A binder for this site had to solve a mixed chemical problem. The target, a RelE/ParE family toxin of a type II toxin-antitoxin system from the Terrabacteria group, presented a largely helical surface on which charged and nonpolar side chains lay close together. Covering nonpolar surface is generally favorable, but burying a charge without a partner is costly.

The target sequence, possibly one domain of the protein, was: MIVPKSVARDLKKLPRGDIARLFGTLESLASDPRPPGCVKLKTKDLGEYRVRVGSYRILYDIDDGELAVAIIAVKRRAEDTYKK

The starting binder was an antibody Fv: VH: QVQLVQSGAEVKKPGSSVKVSCKASGGSISLYIISWVRQAPGQGLEWMGWIIPLLDDTNYAQKFQGRVIITADESSNTAYMELNSLKSEDTAVYYCAKDALGGITDPDNGGGNEFDIWGQGTMVTVSS VL: DIVLTQTPLSLPVSLGDQASISCRSSQSVVDSDGDDLLHWYLQKPGQSPKLLIYKASNRYSGVPDRFSGSGSGTDFTLKISRVEAEDLGVYFCSQDDKEGRTTFGAGTKLELK

Predicted complex (target, then binder):
Amino acid sequence: MIVPKSVARDLKKLPRGDIARLFGTLESLASDPRPPGCVKLKTKDLGEYRVRVGSYRILYDIDDGELAVAIIAVKRRAEDTYKK
Amino acid sequence: QVQLVQSGAEVKKPGSSVKVSCKASGGSISLYIISWVRQAPGQGLEWMGWIIPLLDDTNYAQKFQGRVIITADESSNTAYMELNSLKSEDTAVYYCAKDALGGITDPDNGGGNEFDIWGQGTMVTVSS
Amino acid sequence: DIVLTQTPLSLPVSLGDQASISCRSSQSVVDSDGDDLLHWYLQKPGQSPKLLIYKASNRYSGVPDRFSGSGSGTDFTLKISRVEAEDLGVYFCSQDDKEGRTTFGAGTKLELK
């Protein structure tokens, strides 16, 4: 799993409980990069895939050749932006 | 299963330092939050601090600030706690412990210092 | 600093008794999500502590349903509906502050009378 320094910096600003929940999801993605509830996105600017974790979403790419997951962003969910 | 295995017992003189290791197996320490907790003989539990290795972030209890250094080596999957300027009052069993993490299927699990996995403990005896 | 006060410090029981252990916090332990960041551990003789209850009332995986946690804010209770021999040991409550720092109560020793 690849976590860019910018993502690590953003995670460091979050409440400890949210970090722990996000880390649990990151660990799950490392073993199963296409879990139930993942969404393949149409726009690569947002990453190839998204999963939701509470009030956050994780945007990531999958490299099946390298068996690797690259984290693109961890963002707070915009209020109802992606429900439509 | 995740396991935390600690280094062996140590006997130290006052004024010296000790460095206890905590090796993780069954998972990557990079994705953990590792705390160190000690227990003097016949006494209760005392939290010393934590490390989040992926974020290179530490937090220390005020009592230990300036004497404790918590580090991690991701290549060996091992966390360390170093306690300096040892006193007889530092005689204790030292534990490493991992926070429970949430997940996609249980996003409500985790969120505090819920220590779900503990090392076996390391006895450190400080005597002249 | 948040202080956790456990009562009683020693609780003698017979097997099959109901047991009740109190943990009182000097300040509220509620986080910004409304969760009570108060947890319970059992330490059996010669063993590491084990998590029993997290966030006041949630049983950790594998913990028998005879253990229950209750309370909110500053007043918390751990109950054991029918004490078994494997339940003997020292029970600790813990809390997490907003800085992510942990403190423990002094412990309650559950022992045979």

All structures and binding outcomes here came from computation, and none was measured. Binder residues are marked VH or VL and numbered sequentially along each chain, and unmarked residues belong to the target. Each design was built from and compared with the best one so far, called the reference.

At the start, VH CDR-H1 and CDR-H2 covered a nonpolar patch around I19 and F23. CDR-H3 lay along the same helix, VH D99 formed a salt bridge with R16, and CDR-L1 approached R21.

## Design 1: Position 33 in both chains

In simulations of the complex, VH I33D/VL D33Y was predicted to bind far less favorably than the reference. VH I33 had rested against R16 and A20, while VL D33 had formed a salt bridge with R21, despite lying near the like charge of D18. The variant could not be placed reliably on the target, so its contacts were unknown. Putting a charge beside A20 and removing the partner of R21 were both plausible costs.

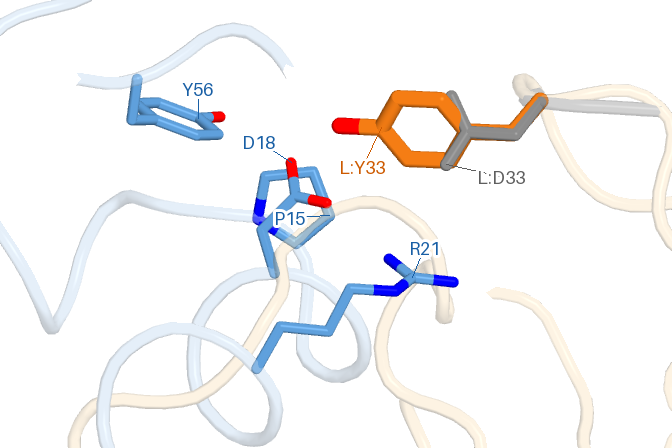
VL D33Y is overlaid on the earlier design's pose near P15, D18, R21 and Y56, with the old side chain gray, the new one orange and target residues blue. In every panel, a dashed line is a polar contact in that particular model; the text follows the consensus of the predictions, so the two can differ.

## Design 2: CDR-H1 and CDR-L1

The prediction for VH S30T/VL D33E was that binding stayed flat. Serine and threonine alike only grazed F23. The longer VL E33 remained near D18 and lay against R21 without the former salt bridge, which VL D31 now supplied. VH G102 also gained a backbone hydrogen bond with T25. One acidic partner for R21 may simply have stood in for another, and the reference was unchanged.

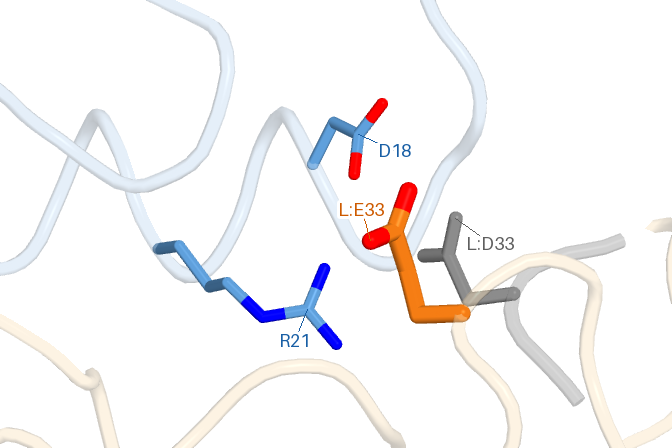
VL D33E is shown with target residues D18 and R21.

## Design 3: CDR-H1 and CDR-H2

For VH S30T/L54I, the computed binding outlook was negative. VH S30 had been marginal, but VH L54 had nestled against V3 and F23. No dependable pose emerged. Because design 2 had tolerated VH S30T, suspicion fell on the isoleucine, which branches nearer the backbone than leucine and may have fitted less well. That swap was not tested alone.

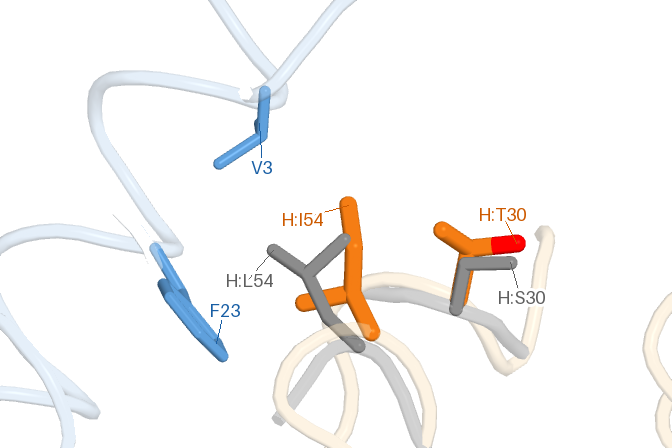
VH L54I and S30T are shown with V3 and F23.

## Design 4: Glycines in CDR-H3

With VH G103A/G111E, the binder was predicted to grip the target less well. VH G103 had skimmed R21, G24 and T25, and VH G111 had skimmed G17, A20 and R21. The variant's placement was uncertain. Glycine permits close approach and unusual backbone angles, so either new side chain might have disturbed the loop, even though a glutamate near R21 offered charge complementarity.

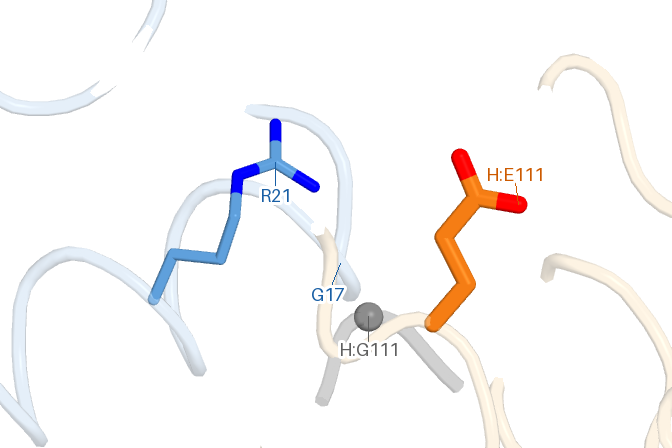
VH G111E is shown beside G17 and R21.

## Design 5: CDR-H2

Relative to the reference, VH L54Q/D57A was expected to bind more weakly. The pair replaced the leucine against V3 and F23 with a polar amide and removed the aspartate lying against K12. No trustworthy model of the complex resulted. Either loss could have mattered, although both designs that replaced VH L54 had now fallen short.

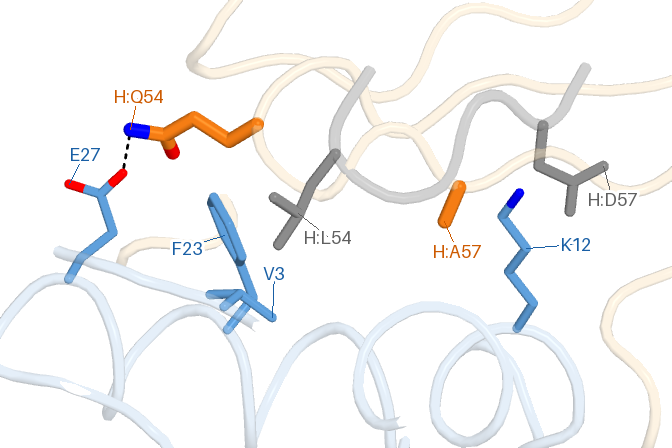
VH L54Q and D57A are shown with V3, K12, F23 and E27.

## Design 6: CDR-H3

In simulations, the VH L101N/P107W variant was predicted to bind more favorably than the reference. VH L101 had touched A20, F23 and G24, whereas the asparagine kept the G24 contact and hydrogen-bonded to E27. VH P107 had offered only a backbone hydrogen bond to R21. Tryptophan preserved it and spread across R21, L22, V53, G54 and Y56, reaching from the helix to the neighboring strands.

Nearby, VH L31 gained contact with F23, VH I104 with L29, and VH G102 formed a backbone hydrogen bond with T25. A broad indole ring suited this largely nonpolar surface, making it an attractive explanation, but the swaps were never separated. Both entered the new reference.

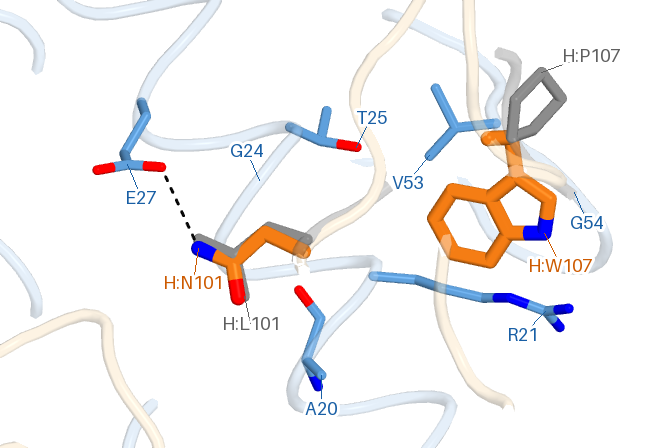
VH P107W and L101N are shown among A20, R21, G24, T25, E27, V53 and G54.

## Design 7: CDR-H1 and CDR-H3

The computed verdict on VH Y32D/G102D was that binding fell sharply. VH Y32 had lightly touched F23 and E27, and VH G102 had made backbone hydrogen bonds with G24 and T25. The variant found no convincing pose. An aspartate at VH 32 might have repelled E27, and one at VH 102 might have crowded the close approach of the two backbones.

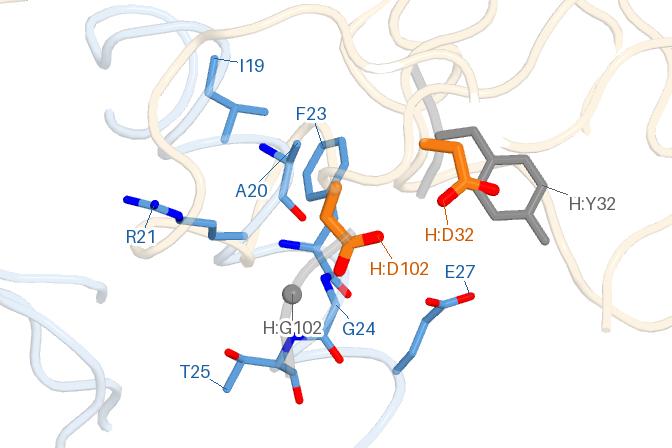
VH G102D and Y32D are overlaid on the earlier design's pose, near target residues including F23, G24, T25 and E27.

## Design 8: CDR-L3

For VL G100D, the predicted outlook was positive. The glycine had hydrogen-bonded to R16 through its backbone. Aspartate retained that bond and added contact with the arginine, while VL T102 gained its own hydrogen bond to R16. This single swap probably helped by enclosing the positive side chain in more polar, acidic surroundings, although no new salt bridge appeared. It was carried forward.

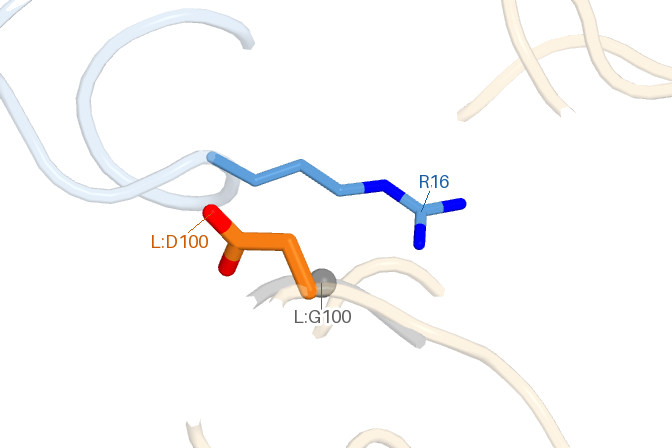
VL G100D is shown beside R16.

## Design 9: CDR-H1 and CDR-H2

With VH L31W/I52V, the modelled grip on the target was much worse. VH L31 had covered F23, L26 and E27, and VH I52 had met I19 and F23. The new complex could not be modelled with confidence. Both swaps preserved nonpolar character, so size was the likelier problem: tryptophan may have crowded the helix, or valine may have left a gap.

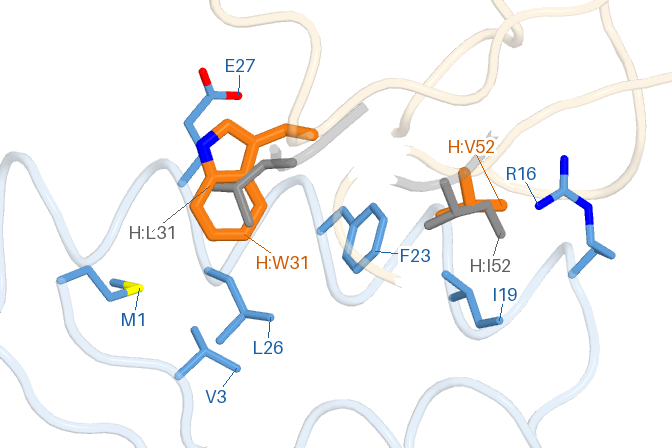
VH L31W and I52V are shown with target residues including I19, F23, L26 and E27.

## Design 10: CDR-H1

Compared with the reference, VH Y32E was predicted to bind far worse. The tyrosine had only brushed F23 and E27, and the variant gave no reliable pose, so direct contacts explained little. The ring may have supported the surrounding loops, or the new acid may have repelled E27. Either reading also fitted design 7, and here the loss belonged to this position alone.

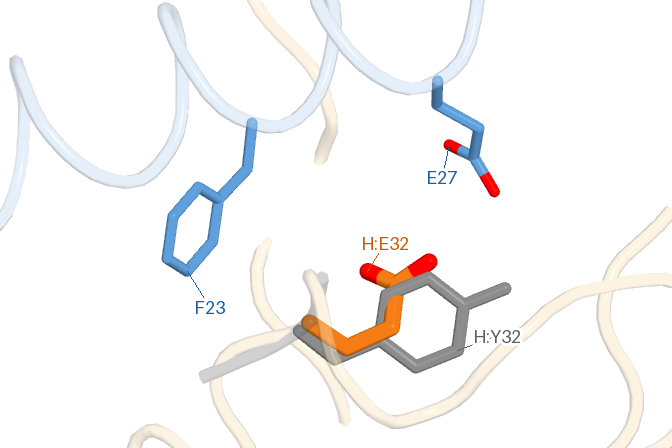
VH Y32E is overlaid on the earlier design's pose beside F23 and E27.

## Design 11: Position 33 in both chains

In simulations, VH I33M/VL D33V was predicted to bind much less favorably than the reference. In the reference, VH I33 touched R16, I19 and A20, and VL D33 still paired with R21. The variant's position remained unresolved. Flexible methionine may have fitted less snugly than isoleucine, while valine could not offer R21 a charge. As in design 1, the effects could not be separated.

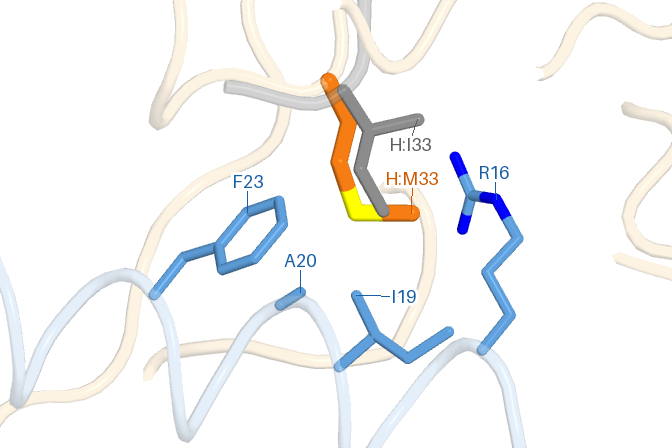
VH I33M is shown with R16, I19, A20 and F23.

## Design 12: CDR-H1 and CDR-H2

The prediction for VH Y32L/L55Y was a steep drop in binding. Besides removing the tyrosine near F23 and E27, the pair enlarged VH L55, which had sat among A8, L11, K12, I19 and F23. No credible pose was obtained. That enclosed site may have lacked room for a phenol ring. Leucine at VH 32 carried no charge, so if it contributed, loss of the ring there was a better common explanation than repulsion.

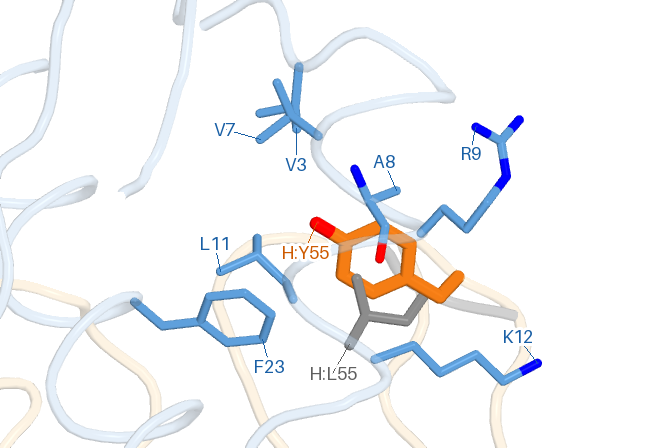
VH L55Y is overlaid on the earlier design's pose among target residues including A8, L11, K12 and F23.

## Design 13: CDR-H3 and CDR-L3

The modelled binding outlook for VH G110S/VL E99S was favorable. VH G110 had scarcely reached R21, whereas serine settled against it. Neither glutamate nor serine at VL 99 made a lasting target contact. A small polar side chain may have filled space beside the arginine, but an indirect effect of the VL swap could not be excluded. Both joined the reference.

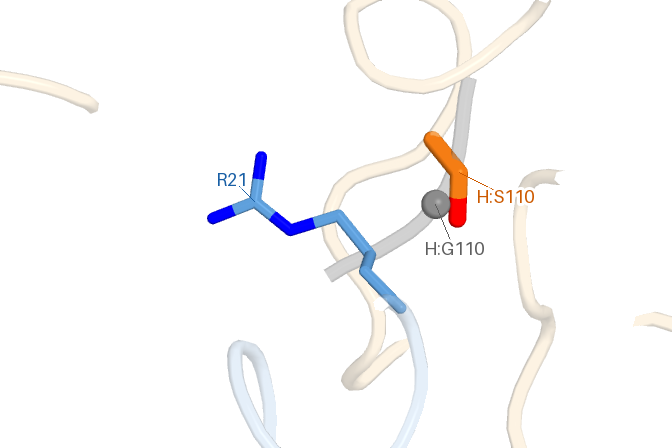
VH G110S is shown beside R21.

## Design 14: CDR-H3

With VH D108S/N113G, the binder was expected to hold the target about as well as before. VH 108 had no persistent contact in either form. VH N113, hydrogen-bonded to R16 in the starting design, now only skimmed R16 and G17, and glycine kept a faint contact with R16. Little seemed to depend on these side chains, and the reference stood.

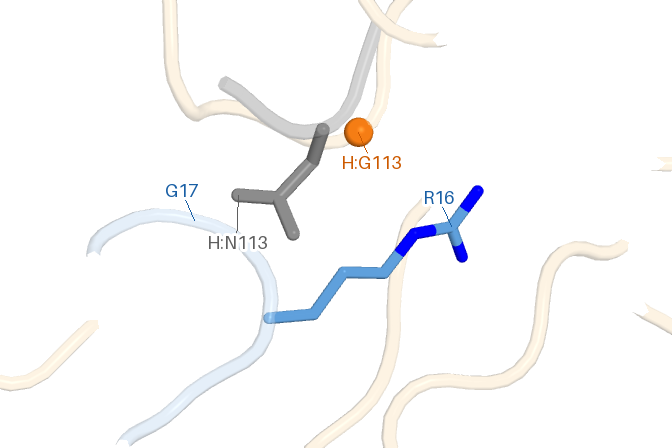
VH N113G is shown with R16 and G17.

## Design 15: CDR-H2

Relative to the reference, VH W50R was predicted to bind about equally well. The tryptophan had lain against R16, and arginine instead put a like charge nearby. Meanwhile, VL D100 exchanged its backbone hydrogen bond to R16 for a salt bridge. The surrounding acids may have offset the repulsion, but the swap brought no advantage and was not kept.

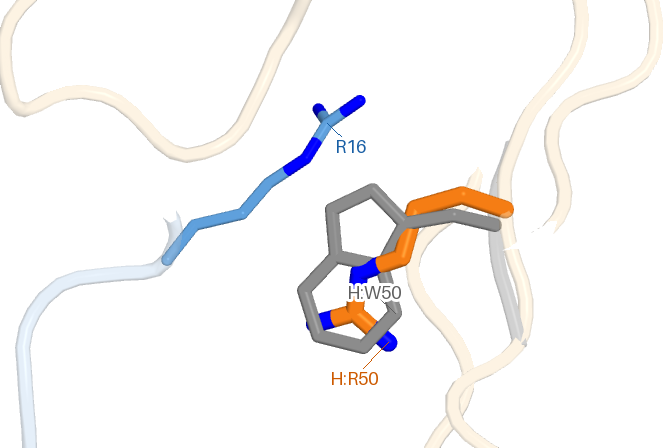
VH W50R is shown beside R16.

## Design 16: Glycines in CDR-H3

In simulations, the VH G102Y/G112L variant was predicted to bind less favorably than the reference. Tyrosine at VH 102 lost the backbone hydrogen bond with T25 and only grazed G24 and T25. VH G112 had skimmed G17, A20 and R21, whereas leucine pressed against R16 and A20. VH N101 regained a hydrogen bond to E27, but VH L31 lost F23, and VH I33 lost I19 and A20. The added bulk apparently won some contacts at the expense of established ones.

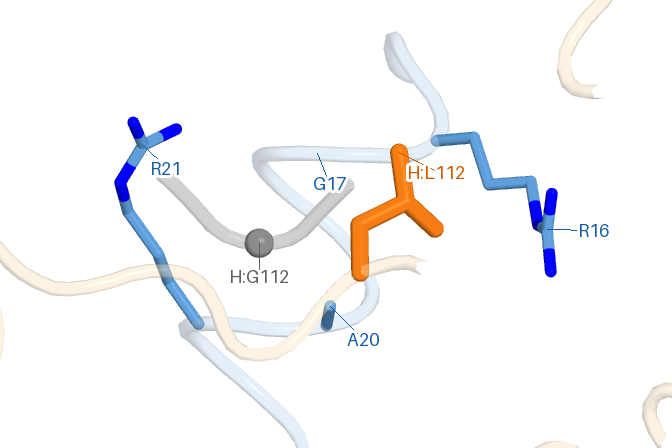
VH G112L is shown with R16, G17, A20 and R21.

## Design 17: CDR-H1 and CDR-H3

The computed verdict on VH I33Q/G102Q was a large fall in binding. The swaps put amides in place of the isoleucine against R16, I19 and A20 and the glycine bonded to the T25 backbone. The variant could not be positioned with any certainty. Every design altering either position had fared worse, suggesting tight steric requirements, though each had also carried another swap.

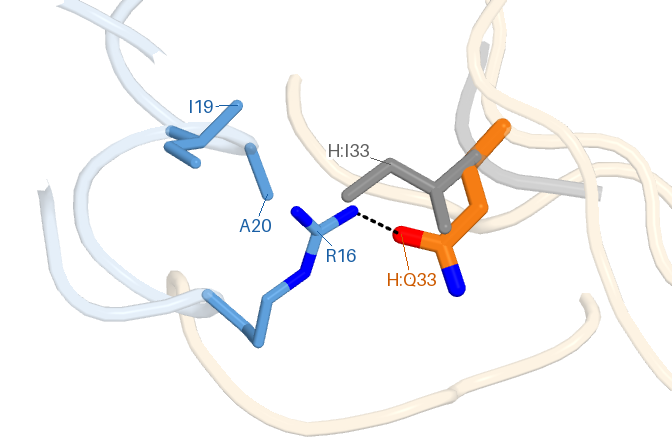
VH I33Q is shown with R16, I19 and A20.

## The resulting binder

The best was design 13, which carried VH L101N/P107W/G110S and VL E99S/G100D. It had a confidently modelled interface and was predicted to bind far better than the starting Fv.

Its sequence was: VH: QVQLVQSGAEVKKPGSSVKVSCKASGGSISLYIISWVRQAPGQGLEWMGWIIPLLDDTNYAQKFQGRVIITADESSNTAYMELNSLKSEDTAVYYCAKDANGGITDWDNSGGNEFDIWGQGTMVTVSS VL: DIVLTQTPLSLPVSLGDQASISCRSSQSVVDSDGDDLLHWYLQKPGQSPKLLIYKASNRYSGVPDRFSGSGSGTDFTLKISRVEAEDLGVYFCSQDDKSDRTTFGAGTKLELK

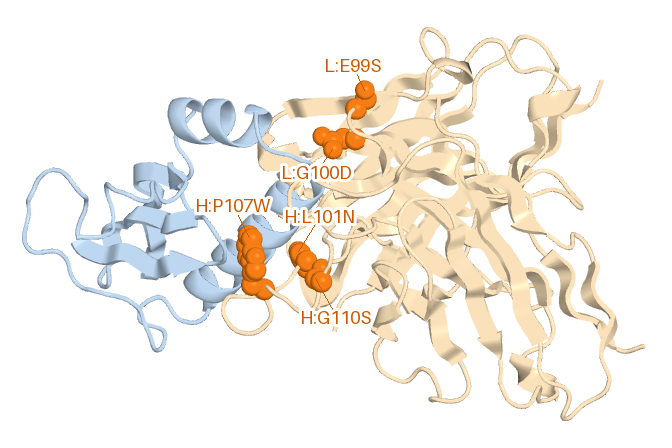
The whole final complex is shown with the target pale blue, the binder pale orange and side chains that differ from the start as orange spheres.

The predictions favored keeping medium-sized aliphatic side chains at VH L31, I33, I52, L54 and L55, covering the patch around I19 and F23. They also favored the tyrosine at VH 32 despite its slight contact. In CDR-H3, the preferred design had glycine at VH 102 against the T25 backbone, asparagine at VH 101 beside A20 and G24, isoleucine at VH 104 toward L29 and P35, and tryptophan at VH 107 reaching L22, V53 and Y56.

The target's arginines were best served, in the models, by acidic and polar neighbors. R16 formed salt bridges with VH D99 and VL D96 and hydrogen bonds with VH S35, VL D100 and VL T102. R21 paired with VL D33 and lay against VH W107 and S110.

The predictions argued against an acid at VH 32 and, less directly because those swaps came in pairs, against resizing the aliphatic residues or making them polar, removing the acid at VL 33, or placing bulky side chains on the CDR-H3 glycines closest to the helix.